The binder covers a mostly helical surface of phosphoribosyl-ATP pyrophosphatase from Cupriavidus metallidurans, where acidic, basic and aromatic side chains lie beside a short loop.

Target sequence: MSDNLSQADILARVAATLESRKPENGGDPEKSYVAKLFKKGDDAILKKIGEEATETVMAAKDARAADLADEAVSKVVYEVADLWFHTMVLLARIGRTPEDVVNELARREGLSGLVEKASRKE

Starting nanobody (VHH), the first running best: EVQLVESGGGLVQPGGSLRLSCAASGRTSSVGLYGWFRQAPGKGRELVASIRRRKSDTYYPDSVEGRFTISRDNAKRMVYLQMNSLRAEDTAVYYCAASRSVYFTEEMDYWGQGTQVTVSS

Folding the sequences together gives this model.
């Protein structure tokens, strides 16, 4: 909570780290899971997204069966974080970031001008 | 803080097998990844395997994939490296490592003291 990072800062930090792991930016598949994932290419990334989506669904069904016990709910959050992470890998491969997704959500809410102003805070 | 102690190193013939163990202690619930690294004389330390603490996901560089298998037993707080089809170039000091990161194997926070593996006729 007192980590000095907003939620937007955390997503941006992950995106910057992913960008640094691209082969063209010096990412080394012999040292890095993410760099190897980029080297393997699009189908490997898409497969991980599908796997994490399925694991999220199964975690959610397990949590319901456990009457939303804390441990089971925590696992849902864990799997959703895995899903988000791998979608961020996809975004990085196609030259986009989580900010692009936030801007699209803001557009759907009628907030795109407000989000743009907040992100430029000077 | 996390403490890591390796064991199981030794002398083995080419083509042989060896199993390394790593006992973890301290705040292991904060660990996202465990890894095995090795360092041959005159070379830098290199990753040979990693495993997530909370999932069965593993990572191997191409040089050892198919020959080395990392595993863990969270209840016993143990991490293992099964090394098969050993070659002279696998000779190195092997280190157990742990990180609070879940995805970034370059960011190890804790290291063991190492165990020597020698592959020689």
């Amino acid at each position: 909570m007192s980590d000095n990072l907003s939620q937007a800062d955390i997503l941006a930090r992950v995106a910057a780290t992913l960008e640094s792991r691209k082969p063209e930016n010096g990412g080394d598949p012999e040292k890095s899971y993410v760099a190897k994932l980029f080297k393997k290419g699009d189908d490997a990334i898409l497969k991980k997204i599908g796997e994490e989506a399925t694991e999220t669904v199964m975690a959610a069904k397990d949590a319901r069966a456990a009457d939303l016990a804390d441990e089971a709910v925590s696992k849902v959050v864990y799997e959703v974080a895995d899903l988000w992470f791998h979608t961020m890998v996809l975004l990085a491969r196609i030259g986009r970031t989580p900010e692009d997704v936030v801007n699209e959500l803001a557009r759907r809410e009628g907030l795109s001008g407000l989000v743009e102003k907040a992100s430029r805070k000077e | 803080e996390v403490q890591l102690v390796e064991s199981g190193g030794g002398l083995v013939q080419p083509g042989g097998s060896l199993r390394l163990s790593c006992a973890a202690s301290g705040r292991t619930s904060s660990v996202g990844l465990y890894g095995w690294f090795r360092q041959a004389p005159g070379k830098g330390r290199e990753l040979v395997a990693s495993i997530r603490r909370r999932k069965s996901d593993t990572y191997y560089p191409d040089s050892v994939e198919g020959r080395f298998t990392i595993s863990r037993d969270n209840a016993k707080r143990m991490v293992y490296l099964q090394m098969n089809s050993l070659r002279a170039e696998d000779t190195a000091v092997y280190y157990c490592a742990a990180s609070r990161s879940v995805y970034f194997t370059e960011e190890m926070d804790y290291w063991g003291q190492g165990t020597q593996v020698t592959v020689s006729s």

Numbering is sequential along each chain, with no antibody scheme. Structures and binding changes alike are computed predictions, not measurements.

## Variant 1

Q: Are R to L at position 52, Y to K at 59, F to L at 104 and T to Y at 105 jointly favourable for binding?

A: Strongly unfavourable, by prediction. Originally, in CDR2, binder R52 contacts target Y78 and D82, while binder Y59 rests against target S32, Y33 and K36. In CDR3, binder F104 fills a hydrophobic patch and T105 hydrogen-bonds to target K31's backbone. The variant cannot be placed reliably, so its contacts are unknown.

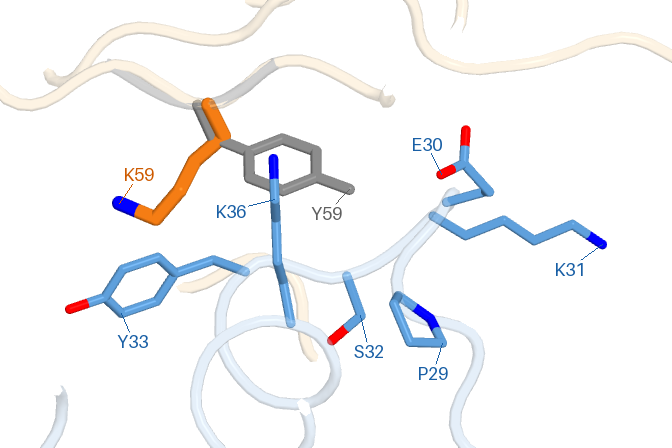
Y to K at 59, overlaid on the earlier pose (old side chain gray, new orange), with target P29 to Y33 and K36 in blue. Here and below, any dashes link polar atoms that lie close in one sampled model; only those that persist from model to model count as bonds in the text.

## Variant 2

Q: Is K to L at position 55, with Y to W at 103, worth making?

A: Probably not; predicted binding falls steeply, with no dependable pose. Binder K55 in CDR2 forms salt bridges with target E52, E55, E79 and D82, which leucine cannot make. Tryptophan lacks the hydroxyl of binder Y103 in CDR3, a hydrogen-bond partner of target D82.

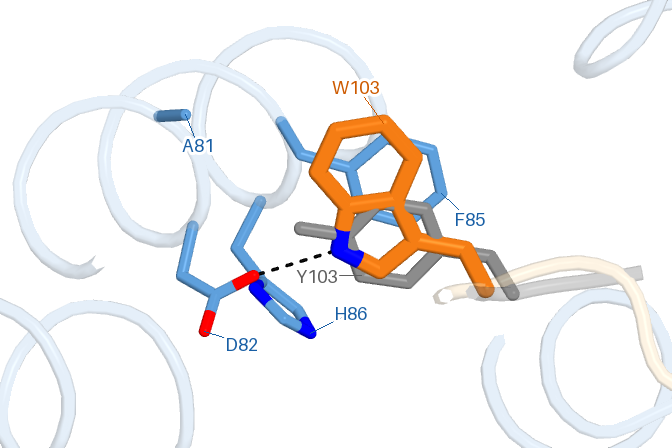
Y to W at 103, with target D82, F85 and H86.

## Variant 3

Q: How do R to G at position 52 and E to I at 107 change binding?

A: They severely erode predicted binding. The pose is unresolved, but neither replacement can keep the original salt bridges, from binder R52 to target D82 and binder E107 in CDR3 to target R21.

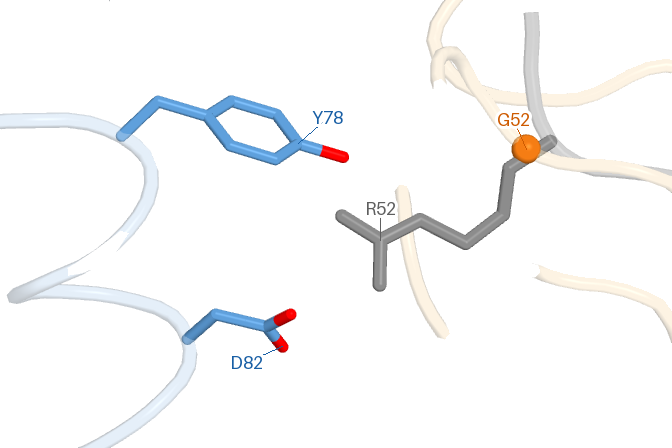
R to G at 52, with target Y78 and D82.

## Variant 4

Q: Do R to Y at position 52 and D to I at 57 help or hurt?

A: They hurt predicted binding badly, leaving placement uncertain. Binder D57 in CDR2 pairs with target K48, so both substitutions remove a salt-bridging charge, and either could be responsible.

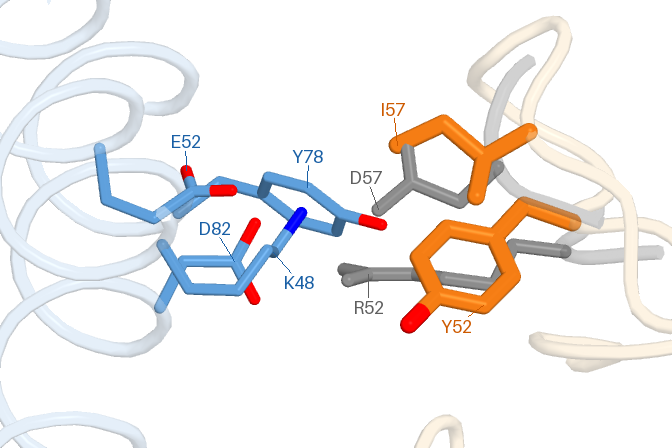
R to Y at 52 and D to I at 57, with target K48, E52, Y78 and D82.

## Variant 5

Q: Are K to N at position 55 and Y to M at 103 favourable or unfavourable?

A: Very unfavourable in the model, which finds no convincing pose. Asparagine is polar but neutral, so the target's acidic cluster again loses a positive partner, although methionine may share the blame.

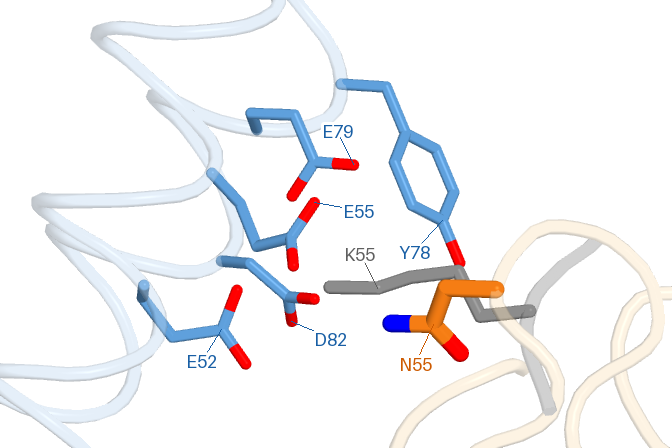
K to N at 55, with target E52, E55, Y78, E79 and D82.

## Variant 6

Q: Are R to Q at position 52, V to A at 102, F to L at 104 and E to P at 107 worth making?

A: Probably not; binding is predicted to plunge. Salt-bridge partners for target D82 and R21 disappear, and proline may distort CDR3, but no trustworthy pose confirms this.

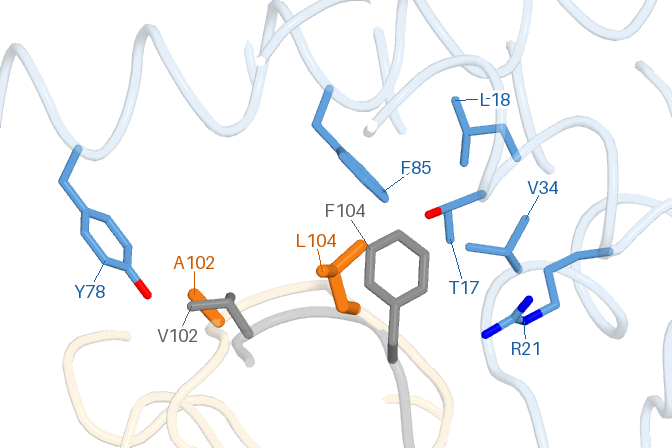
F to L at 104 and V to A at 102, with target T17, L18, V34, Y78 and F85.

## Variant 7

Q: What do K to Y at position 55, D to S at 57, V to F at 102 and F to D at 104 do to binding?

A: They sharply weaken predicted binding, and the complex has no clear arrangement. Losing the CDR2 charges that face the target's acidic cluster and K48 is a plausible cause.

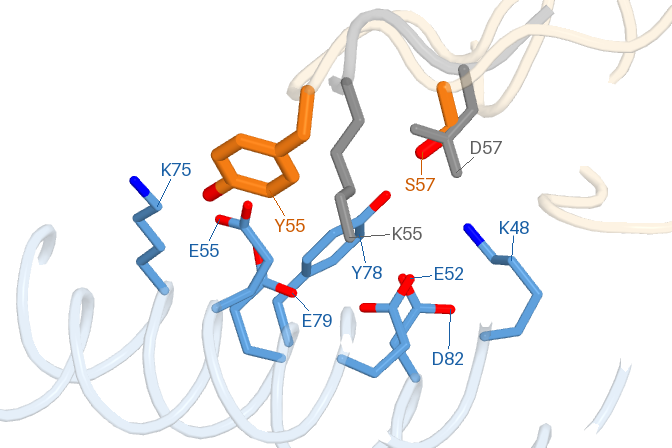
K to Y at 55 and D to S at 57, with target K48, E52, E55, E79 and D82.

## Variant 8

Q: Do F to M at position 104 and E to Q at 106 help or hurt?

A: They hurt predicted binding. Binder F104 lies against target T17, L18, V34 and F85, whereas methionine only grazes target R21. Neutral glutamine loses binder E106's salt bridge to target R21 and hydrogen bond to target S32. New packing of binder Y103 against target Y33 apparently fails to compensate.

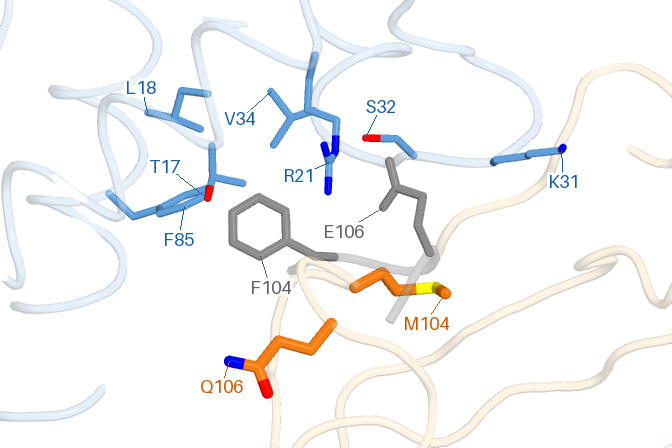
F to M at 104 and E to Q at 106, with target T17, L18, R21, S32 and F85.

## Variant 9

Q: Are V to T at position 31, S to T at 56, R to K at 100 and V to A at 102 favourable?

A: Unfavourable, by prediction. Among these CDR residues, only binder V102 brushes the target, at Y78, and alanine loses that touch. The cost may be indirect: binder R54 leaves target Y78 for nearby glutamates, binder R52 loses its hydrogen bond to that tyrosine, and binder K55 releases target E52.

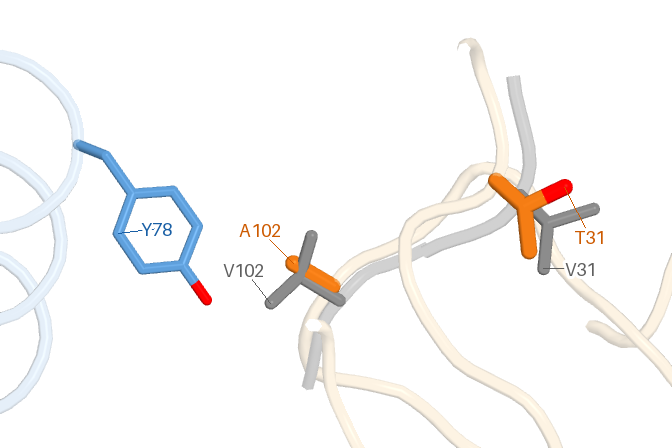
V to A at 102 and V to T at 31, with target Y78.

## Variant 10

Q: Is R to Q at position 52, with V to A at 102, worthwhile?

A: Probably not; binding is predicted to fall. Glutamine only skims target Y78 and D82, losing arginine's hydrogen bond and salt bridge, and binder D57 now sits near like-charged target D82. Alanine, like valine, lightly touches target Y78.

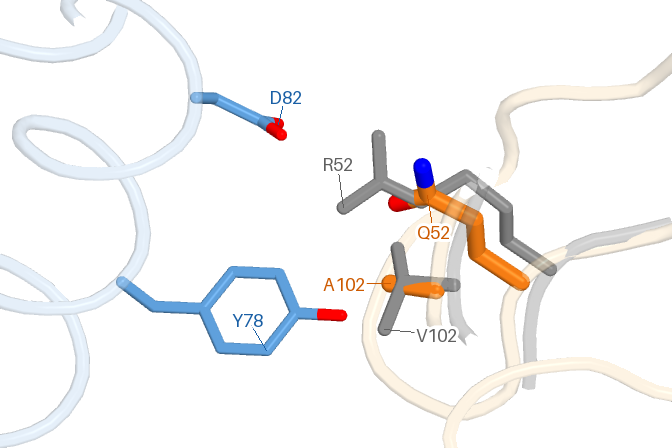
R to Q at 52 and V to A at 102, with target Y78 and D82.

## Variant 11

Q: How does F to I at position 104 change binding?

A: It boosts predicted binding and becomes the running best. Isoleucine gives up the ring's packing and merely grazes target T17 and R21. The smaller side chain may let CDR3 settle differently: binder T105 gains a hydrogen bond to target Y33's backbone, and binder E106 leans against target K31.

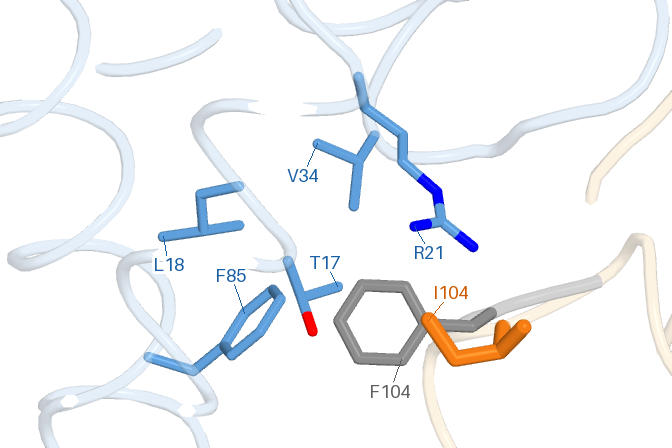
F to I at 104, with target T17, L18, R21, V34 and F85.

## Variant 12

Q: Do R to L at position 52, Y to W at 59, Y to R at 103 and E to T at 107 help or hurt?

A: They help predicted binding, and all carry forward. Binder R103 replaces a hydrogen bond to target D82 with salt bridges to target E52 and D82. It lies against target Y33, F85 and H86, though near positive K48. Binder W59 loses a hydrogen bond to target P29 but spreads its larger ring over target E30 to Y33 and K36.

Binder L52 hardly reaches target Y78, and binder T107 drops an already faint contact. The new arginine may take over the old one's role at target D82, but no substitution is isolated.

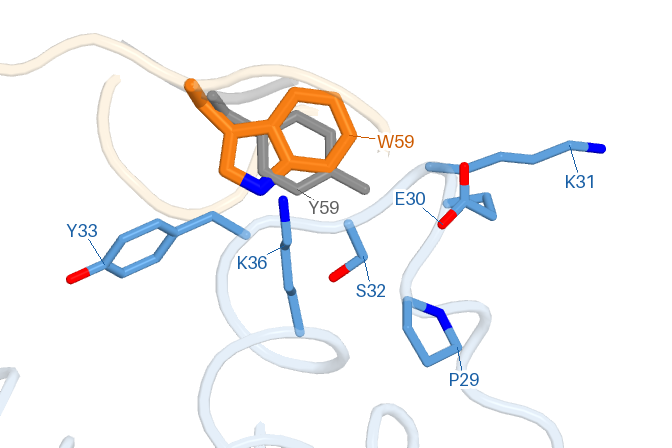
Y to W at 59, with target P29 to Y33 and K36.

## Variant 13

Q: Is I to D at position 104 favourable or unfavourable?

A: Neither; it looks neutral in the model, so isoleucine stays. Aspartate trades packing against target T17 and F85 for a salt bridge to target R21, perhaps an even exchange.

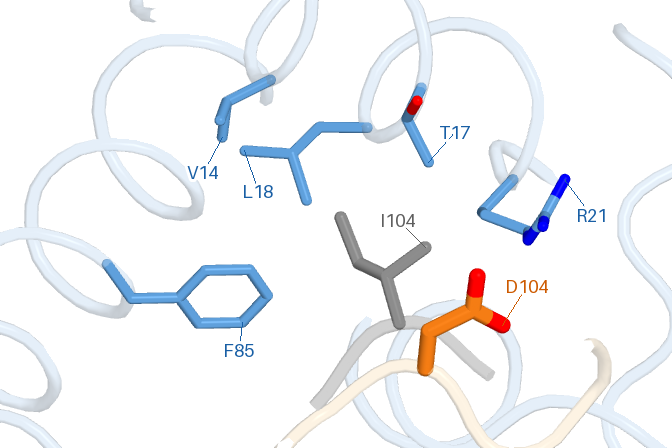
I to D at 104, with target T17, R21 and F85.

## Variant 14

Q: Is L to E at position 52, with R to P at 103, worth making?

A: Probably not; a large loss of binding is predicted, with no reliable pose. Proline cannot keep arginine's salt bridges, and glutamate may add repulsion near target D82.

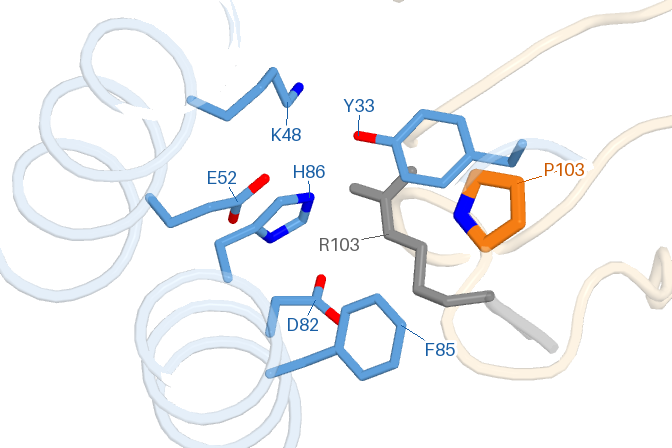
R to P at 103, with target Y33, E52, D82, F85 and H86.

## Variant 15

Q: How do D to E at position 57 and S to A at 101 change binding?

A: They strengthen predicted binding, and both join the running best. The longer acid keeps the salt bridge to target K48, while binder position 101 has no lasting contact either way. Binder S63 gains a hydrogen bond to target E30, but binder W59 and I104 lose some packing. The contacts do not clearly explain the gain.

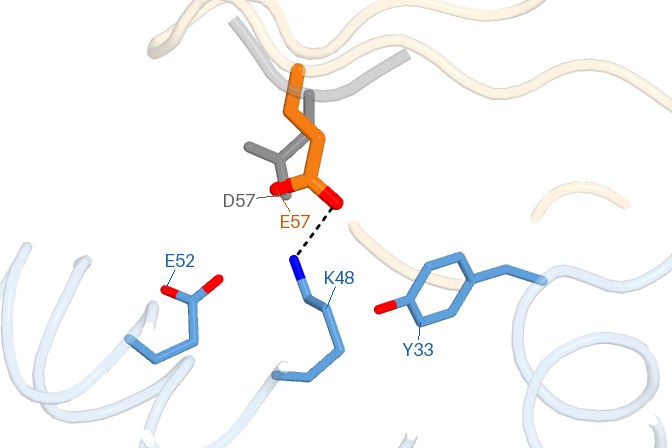
D to E at 57, with target Y33, K48 and E52.

## Variant 16

Q: Does I to T at position 104 help or hurt?

A: Neither; predicted binding is about the same, and isoleucine stays. It now only brushes target R21, so little seems lost when threonine makes no lasting contact.

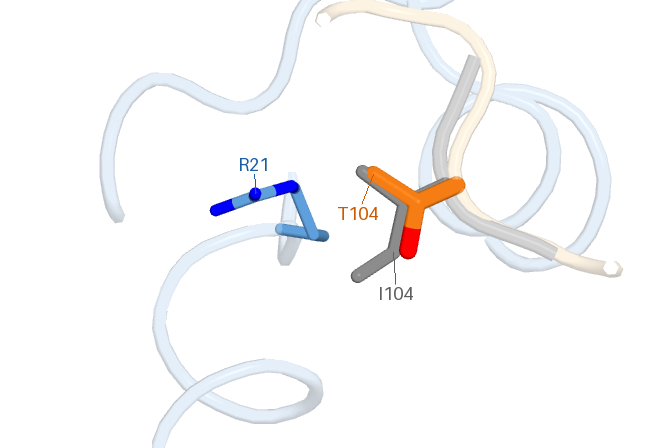
I to T at 104, with target R21.

## What the target wants

The overall best is variant 15, predicted to bind far better than the start. It carries binder L52, E57, W59, A101, R103, I104 and T107.

Final sequence: EVQLVESGGGLVQPGGSLRLSCAASGRTSSVGLYGWFRQAPGKGRELVASILRRKSETWYPDSVEGRFTISRDNAKRMVYLQMNSLRAEDTAVYYCAASRAVRITETMDYWGQGTQVTVSS

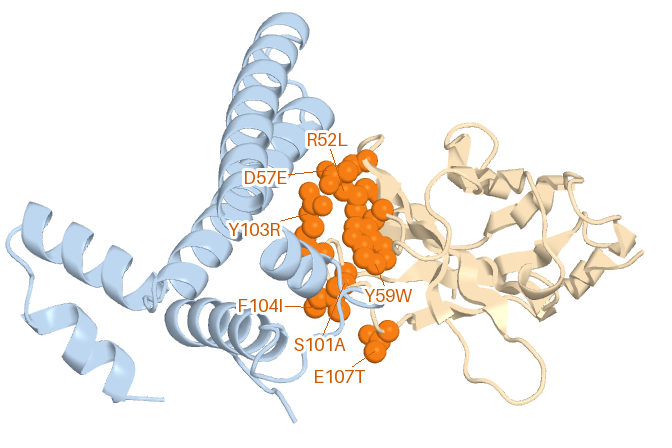
The final complex, with the target pale blue, the binder pale orange and substituted side chains as orange spheres.

The predictions favour positive side chains at binder positions 55 and 103, facing the target's acidic cluster, and acids at 57 and 106, facing target K48 and R21. They also favour a large aromatic at binder 59 along the target's loop. These preferences are inferred from contacts and combined substitutions. Binder R54 and V102 cover target Y78, binder T105 hydrogen-bonds to target backbone, and framework residues 60 to 63 engage target E30 and K36.

At binder 104, isoleucine is favoured over phenylalanine despite packing less, and aspartate or threonine does about as well. The predictions discourage neutralising binder 55, 57 or 106, placing proline at 103 or 107, and removing binder R52 without supplying another positive charge near target D82.